Mutating a minibinder against an ArnR1-like winged helix-turn-helix protein

The target was the ArnR1-like winged helix-turn-helix domain-containing protein from Thermoplasma.

Target sequence: MESLMGIGPTRKNRDRGDLVFSILKELYISDGQIGITRLIYKVNTNYVIAKDILEMLSGSGLIENQAKNERNGFKVTEKGLRFIEAYERINSILGFKRI

Starting minibinder: DEEEERRLAEAIKELFNKAFEFMQEAKSGKLSKEELKERAKKLMEEIEKVFDELEKQANPEFGEEIEVLYFFRFKVKDIVKKLQ

A model of the two together, with the target as the first chain:
Amino acid sequence: MESLMGIGPTRKNRDRGDLVFSILKELYISDGQIGITRLIYKVNTNYVIAKDILEMLSGSGLIENQAKNERNGFKVTEKGLRFIEAYERINSILGFKRI
Amino acid sequence: DEEEERRLAEAIKELFNKAFEFMQEAKSGKLSKEELKERAKKLMEEIEKVFDELEKQANPEFGEEIEVLYFFRFKVKDIVKKLQ
Repeated sequence: MESLMGIGPTRKNRDRGDLVFSILKELYISDGQIGITRLIYKVNTNYVIAKDILEMLSGSGLIENQAKNERNGFKVTEKGLRFIEAYERINSILGFKRI
Repeated sequence: DEEEERRLAEAIKELFNKAFEFMQEAKSGKLSKEELKERAKKLMEEIEKVFDELEKQANPEFGEEIEVLYFFRFKVKDIVKKLQ
């Protein structure tokens, strides 16, 4: 049983999907009003990692950049919401609590 | 049945992880076009395998997950198309 060796190819503390989910969930809860500084604190990550993920999410259509004020907003799209819901259900089936 | 549902859920979660990693790596520009195409081919094969397994389950309640897998399939194909 190679659970740790067979999951994620990197030395991260968290699977990429779990981190992406956490970012999407926080963006959804805040209705896109959370700024990146508060986001990285809440998700327990850093600016470089969060920026890369936000850019990927925007390019994939899971979030939209809404630069309405100094705190750039990222609103979760309908596709992003479907990912959140799917990921939560998968974790529920697997017996994982909120991550 | 619950065991099969659990195994399928694990496969889907792994696909979500791999798909996000692929999309991030594709945007980073750190992999060659050839490496990205090979990674995309393998990822597409895994996605199709999960689709086949979902069909065999007859009544899986993975509707939202299926929609996300369709989305990943589309994005992977789109990324590869733009490499050409």

All structures and changes in binding described here came from computation, and none was measured.

Round 1. The mutation K13E reversed a charge on helix 1 of the starting design, the first template. There Lys13 formed a salt bridge with target Asp18, hydrogen bonded to Asn91 and lay against Tyr87, Ile90 and Leu94. The variant was predicted to bind more weakly and was dropped. Glu13 still touched target Ile90 and Leu94, but it lost the polar bonds and sat near Asp15 and Asp18. Trading attraction for repulsion probably explained the loss.

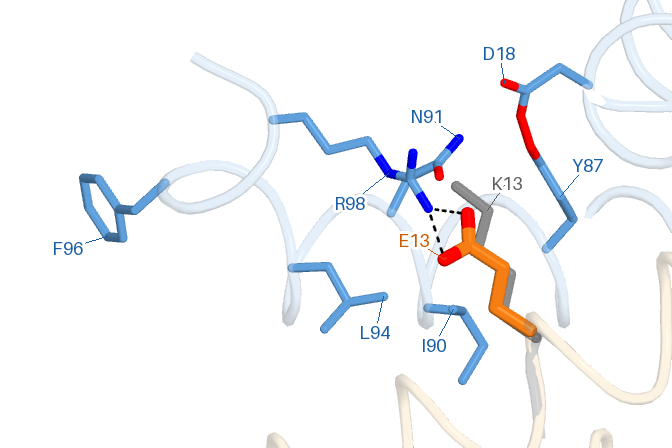
K13E, with the old side chain in gray, the new one in orange and target residues, including Asp18, Tyr87 and Asn91, in blue. These views use one predicted model apiece and draw its polar contacts as dashes; the text follows the consensus of the predictions, so the two can differ.

Round 2. K13I replaced the same lysine, the partner of target Asp18 and Asn91, with a branched hydrophobic residue. It came out far behind in the prediction, so Lys13 stayed. Ile13 reached only target Tyr87 and Ile90. Both substitutions suggested that this site suits a long nonpolar stem ending in a positive, hydrogen-bonding tip, although the contacts did not clearly explain why isoleucine fared worse than glutamate.

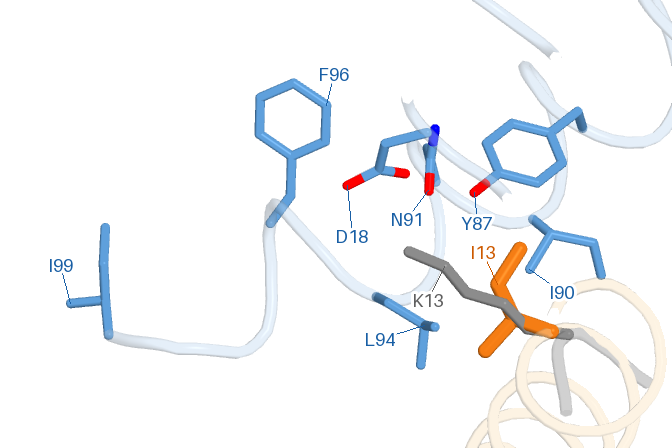
K13I beside target Asp18, Tyr87, Ile90 and Asn91.

Round 3. A9V and E61A were made together. Ala9, on helix 1, nestled against target Ile90, Ile93 and Leu94, while the binder's loop residue Glu61 hydrogen bonded through its backbone to target Arg89. The pair was computed to be unfavorable and was discarded. Both new residues kept those contacts, but binder Phe62 lost touch with target Ile90 and Ile93, as binder Phe16 picked up Ile90. The bulkier valine may have crowded a tight junction, though its effect could not be separated from that of E61A.

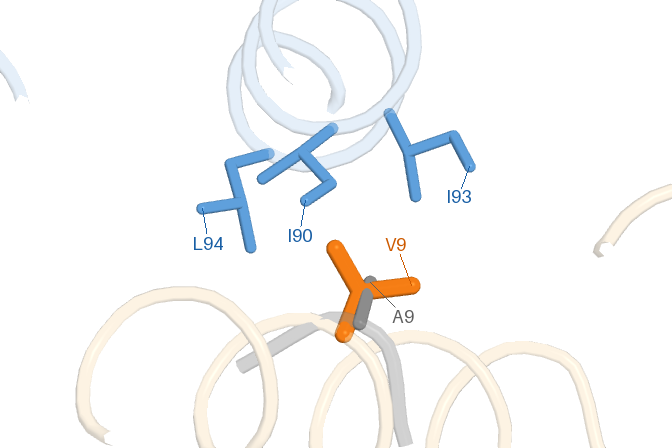
A9V with target Ile90, Ile93 and Leu94.

Round 4. F20Y added a hydroxyl to Phe20, a helix 1 residue seated among target Val20, Met56, Leu62 and Phe83. The result was a much poorer predicted binder, and the template was unchanged. The variant could not be placed reliably on the target, so its contacts were unknown. Plausibly, this hydrophobic pocket offered the hydroxyl neither room nor a hydrogen-bond partner.

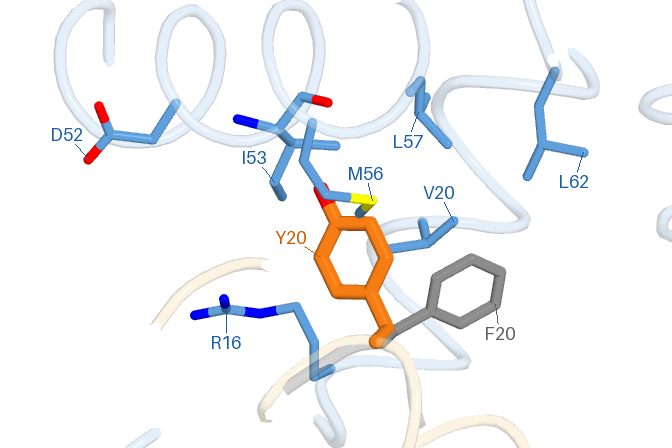
F20Y, with the variant laid onto the earlier design's pose, near target Val20, Met56 and Leu62.

Round 5. F71Y made the same chemical change on helix 3, where Phe71 rested against target Ser60, Leu62 and Lys79. This variant was predicted to bind more tightly and became the template. Tyr71 stayed against target Lys79 and hydrogen bonded to the backbone of Ser60. Binder Phe20 and Met23 also gained contacts with target Gly17 and Ser60, respectively. The contrast with position 20 suggested that an added hydroxyl pays off when a polar partner lies within reach.

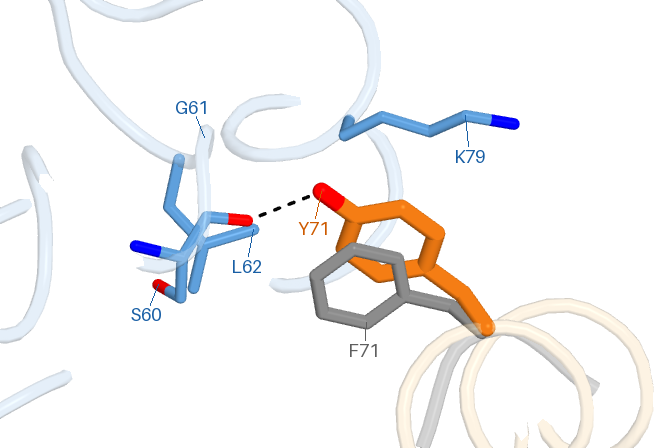
F71Y next to target Ser60, Gly61, Leu62 and Lys79.

Round 6. K27Y was combined with P60N. Lys27, near the end of helix 1, touched target Glu55, whereas the binder's loop residue Pro60 had no lasting contact with the target. The double mutant outperformed the template in silico and replaced it. Tyr27 lay against target Met56 and Gly59 and hydrogen bonded to the Gly59 backbone, while binder Asn60 remained out of steady contact. Glycine leaves its backbone accessible to a flat ring, which made the tyrosine a plausible contributor, but removing the proline could also have mattered by changing the loop.

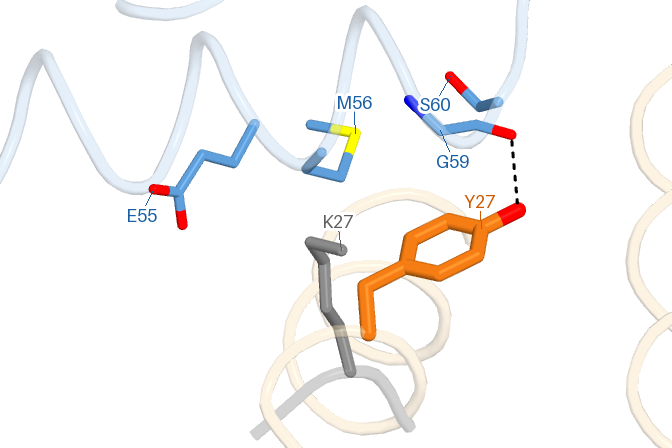
K27Y alongside target Glu55, Met56, Gly59 and Ser60.

Round 7. N17L removed the amide of Asn17, on helix 1, which hydrogen bonded to the backbone of target Asn13 and Gly17. Predicted binding was about the same, and the mutation was not kept. Leu17 simply leaned on target Gly17, and the contacts lost elsewhere included the salt bridge from binder Lys13 to target Asp18. The contacts did not explain why these losses cost so little, but they cautioned against attributing the value of Lys13 to its salt bridge alone.

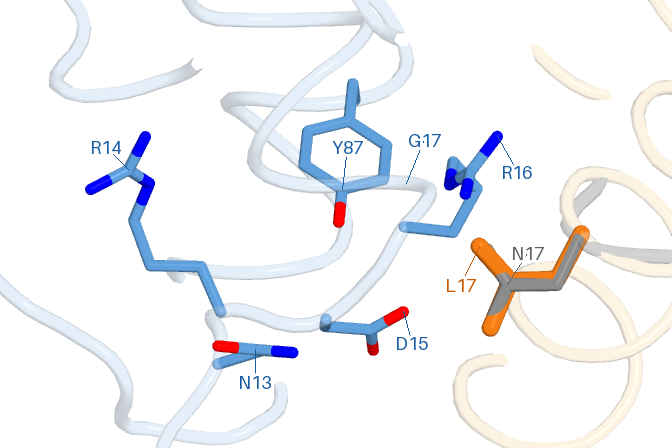
N17L near target Asn13, Asp15, Arg16 and Gly17.

Round 8. K75Q neutralized Lys75, a helix 3 residue touching target Ser60. The variant came out level in the prediction and was set aside. Gln75 kept that contact and added a hydrogen bond to the serine's backbone, and binder Tyr71 gained a bond to the same serine. Meanwhile, binder Met23, Val68 and Phe72 each lost some packing, so gains and losses may have cancelled.

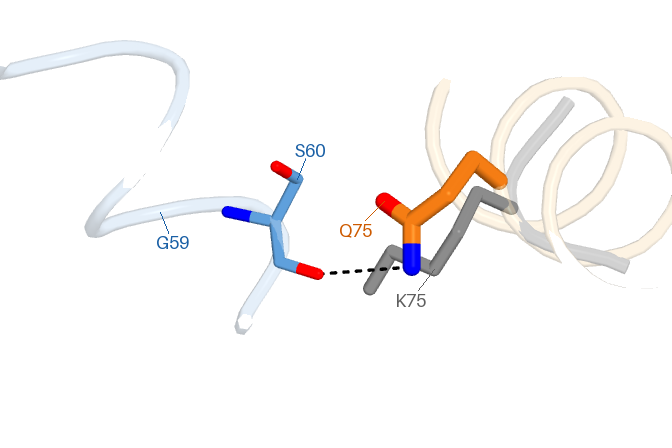
K75Q with target Gly59 and Ser60.

Round 9. F20L and Q24T shortened side chains one turn apart on helix 1. Phe20 occupied the pocket of target Val20, Met56, Leu62 and Phe83, and binder Gln24 touched target Arg16 and Met56. The combination was computed to be favorable, and both mutations entered the template. Leu20 kept the pocket contacts except Leu62, while Thr24 met target Asp52 and Met56. Binder Lys30 gained a salt bridge with target Asp52, and binder Asn17 engaged target Asp15 and the backbone of Arg16. Smaller side chains may have let the helix settle more snugly, though neither mutation was tested alone.

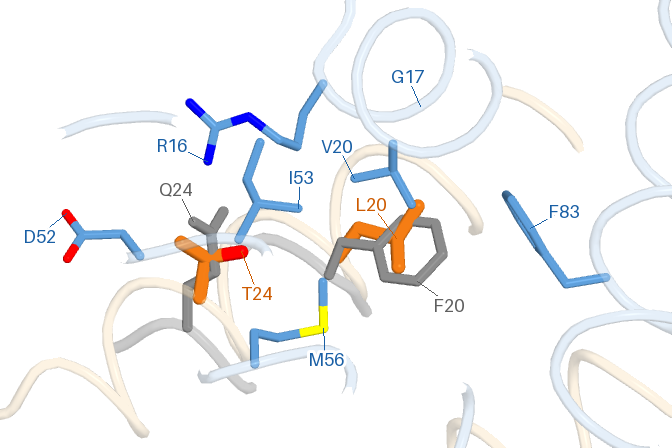
F20L and Q24T among target Arg16, Val20, Asp52, Met56 and Phe83.

Round 10. R6K and N17G both altered helix 1. Arg6 hydrogen bonded to the backbone of target Ile93 and Leu94, and binder Asn17 to that of target Arg16 and Gly17. The pair made little difference in silico and was not adopted. Each replacement only grazed those partners. The backbone bonds seemed to add little, perhaps because water can satisfy such groups nearly as well.

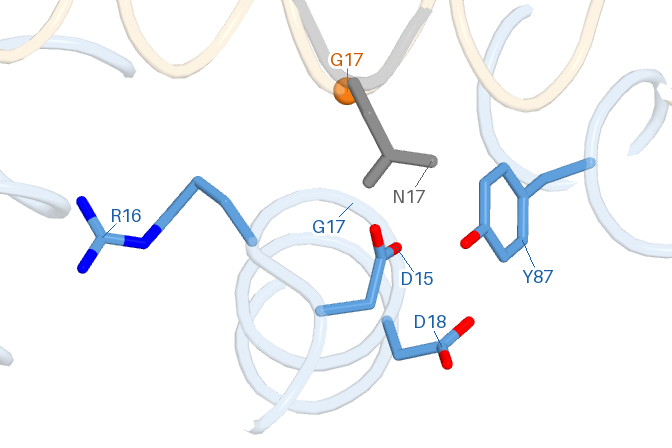
N17G beside target Asp15, Arg16, Gly17 and Asp18.

Round 11. I12V trimmed Ile12 on helix 1, which contacted target Ile90, and E67K reversed the charge of Glu67 on helix 3, which by then only brushed target Arg82. Predicted affinity hardly moved, and the template stood. Val12 still reached target Ile90, while Lys67 found no stable partner. The smaller branched residue apparently preserved enough of the hydrophobic contact.

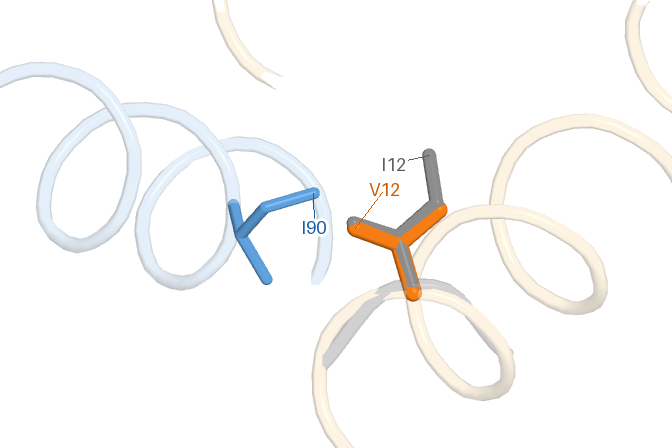
I12V with target Ile90.

Round 12. M23I and E67R changed Met23, on helix 1 against target Met56, and Glu67, at the fringe of target Arg82. The variant underperformed in silico and was rejected. Ile23 still met target Met56, and Arg67 made no persistent contact. Target Ser60 lost packing with binder Tyr27 and gained it with Tyr71. A stiffer, branched isoleucine might have disturbed its neighbors, or the arginine might have been repelled by target Lys79 and Arg82, but the contacts did not settle the cause.

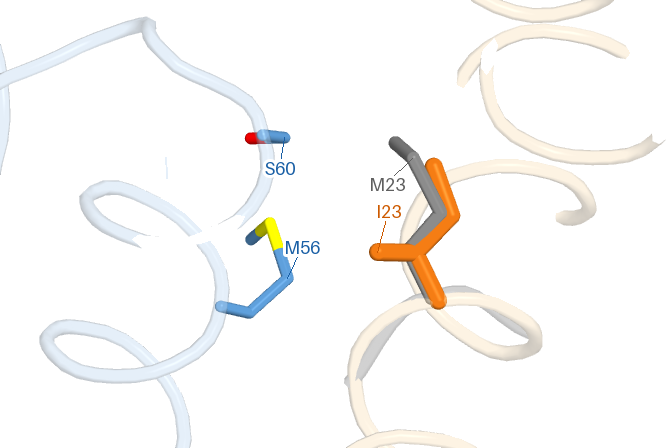
M23I next to target Met56 and Ser60.

Round 13. E65R reversed the charge of Glu65, a helix 3 residue that lay across target Ala86 and Ile90 and formed a salt bridge with Arg89. The mutant was predicted to bind far more weakly, and glutamate was retained. Arg65 made only glancing contact with target Ile93, and the hydrogen bonds from binder Glu61 to target Arg89 and from binder Asn17 to target Arg16 disappeared. A long, positive side chain facing Arg89 probably brought both repulsion and crowding, shifting the binder as a whole.

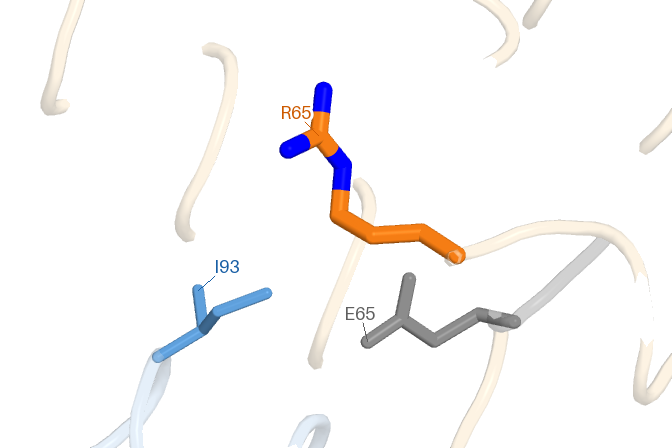
E65R, with the old binder laid onto the new pose, near target Ile93.

Round 14. R6M and E67M put methionine in place of Arg6, which bonded to the backbone of target Ile93 and Leu94, and Glu67, which skimmed target Arg82. The change was computed to be roughly neutral and was not carried forward. Met6 lay against target Ile93, Leu94 and Lys97, while Met67 had no regular partner. As in round 10, the hydrogen bonds of Arg6 looked dispensable.

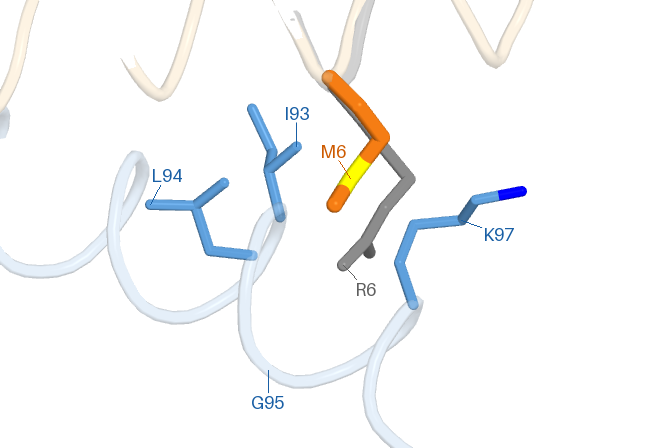
R6M alongside target Ile93, Leu94 and Lys97.

Round 15. A9S added a hydroxyl to Ala9, then touching target Ile93 and Leu94, and E67Q removed the charge of Glu67 near target Arg82. The variant was neither a better nor a poorer predicted binder, so the template remained. Ser9 contacted target Ile90 and Leu94, and Gln67 stayed only marginally in touch with Arg82. Serine was presumably small enough to fit this junction despite its polarity.

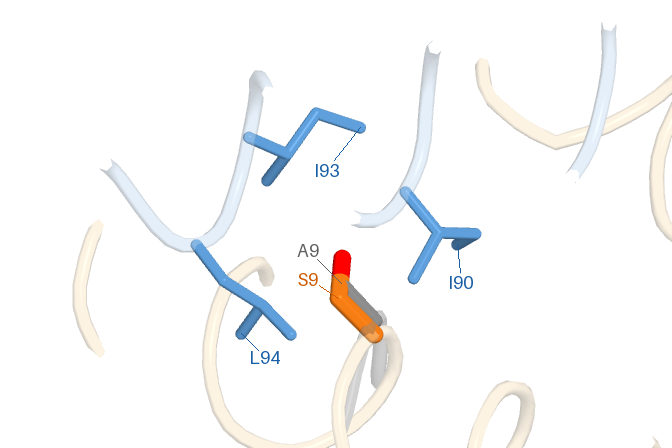
A9S among target Ile90, Ile93 and Leu94.

Round 16. E5D shortened Glu5, which touched target Ile93 from the start of helix 1, and E61V replaced the loop glutamate whose backbone bonded to target Arg89. The pair finished about even with the template in the prediction and was left out. Asp5 scarcely reached Ile93, whereas Val61 kept the bond, which needed no particular side chain. This tolerance at position 61 hinted, without proof, that A9V had been the liability in round 3.

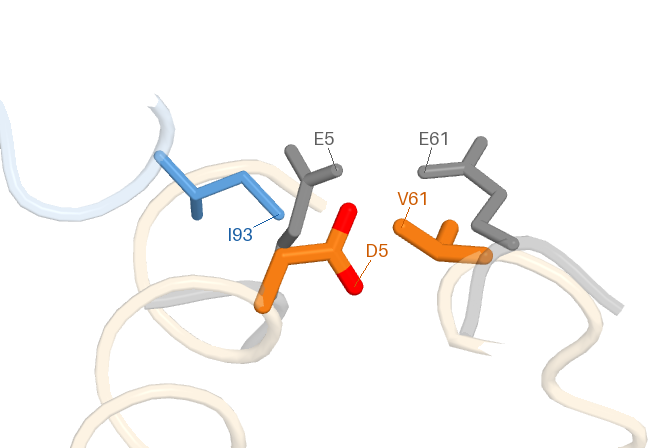
E61V and E5D with target Ile93.

Round 17. E67Y placed an aromatic ring where Glu67 had only a faint contact with target Arg82. Computed binding was essentially unchanged, and Glu67 stayed. Tyr67 rested on target Lys79 and Arg82 and hydrogen bonded to Lys79. Binder Glu64 gained a salt bridge with target Arg82 but also approached the like-charged Glu85, and binder Val68 lost its contact with Arg82. The additions at this rim may have been offset by the rearrangement around them.

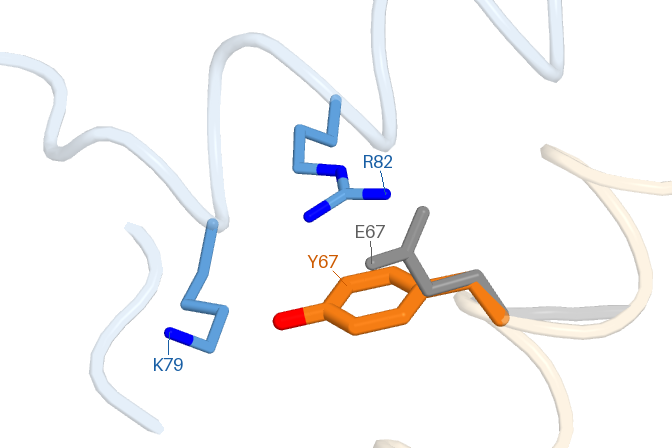
E67Y beside target Lys79 and Arg82.

Round 18. F16Y was paired with E67Q. Phe16, on helix 1, sat against target Phe83, Ala86 and Tyr87, while binder Glu67 lay just within reach of target Arg82. The variant roughly matched the template in silico and did not replace it. Tyr16 kept the aromatic partners but lost Ala86, Gln67 made no steady contact, and binder Asn17 traded its bond to the target's Arg16 backbone for one to Asp15. Position 16 seemed better able to accommodate a hydroxyl than position 20.

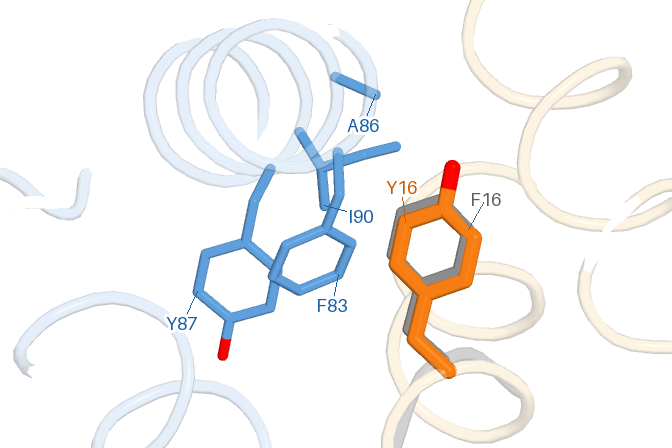
F16Y among target Phe83, Ala86, Tyr87 and Ile90.

The best design overall was the template from round 9, carrying F20L, Q24T, K27Y, P60N and F71Y. It was predicted to bind far more tightly than the starting design, and its interface was modelled with confidence.

Final sequence: DEEEERRLAEAIKELFNKALEFMTEAYSGKLSKEELKERAKKLMEEIEKVFDELEKQANNEFGEEIEVLYYFRFKVKDIVKKLQ

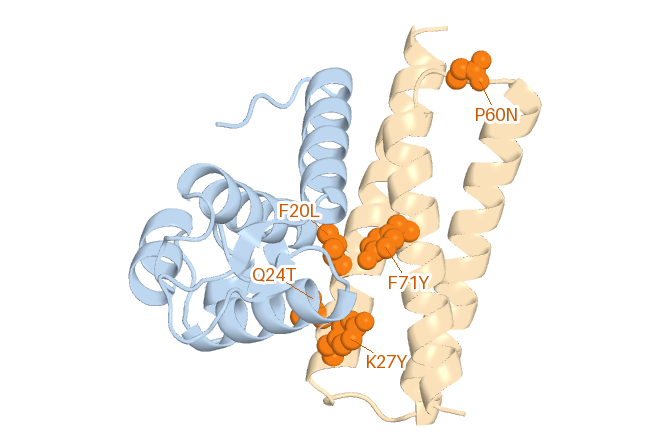
The whole final complex, with the target in pale blue, the binder in pale orange and the side chains that differ from the start as orange spheres.

The predictions favored a binder whose helices 1 and 3 covered the target's hydrophobic surface, from Val20, Met56 and Leu62 through Phe83 to Ile90, Ile93 and Leu94. Binder Ala9, Ile12, Phe16, Leu20, Met23, Val68 and Phe72 supplied that cover, helped by Phe62 in the loop. Position 20 suited a nonpolar side chain, with leucine doing best in the company of Thr24. Small residues served at position 9, branched aliphatic ones at 12 and aromatic ones at 16.

Around this core, the predictions favored a long, positive residue at binder position 13, facing target Asp18 and Asn91, and an acidic one at 65, facing target Arg89. Tyrosine was favored where it could bond to the target backbone at Gly59 and Ser60, namely at binder position 71 and, together with P60N, at 27. Binder positions 5, 6, 17, 61, 67 and 75 each accepted substitutions without predicted gain.

The clearest changes to avoid were tyrosine at position 20, glutamate or isoleucine at 13, and arginine at 65. The predictions also disfavored A9V with E61A and M23I with E67R, though these were tested only as pairs.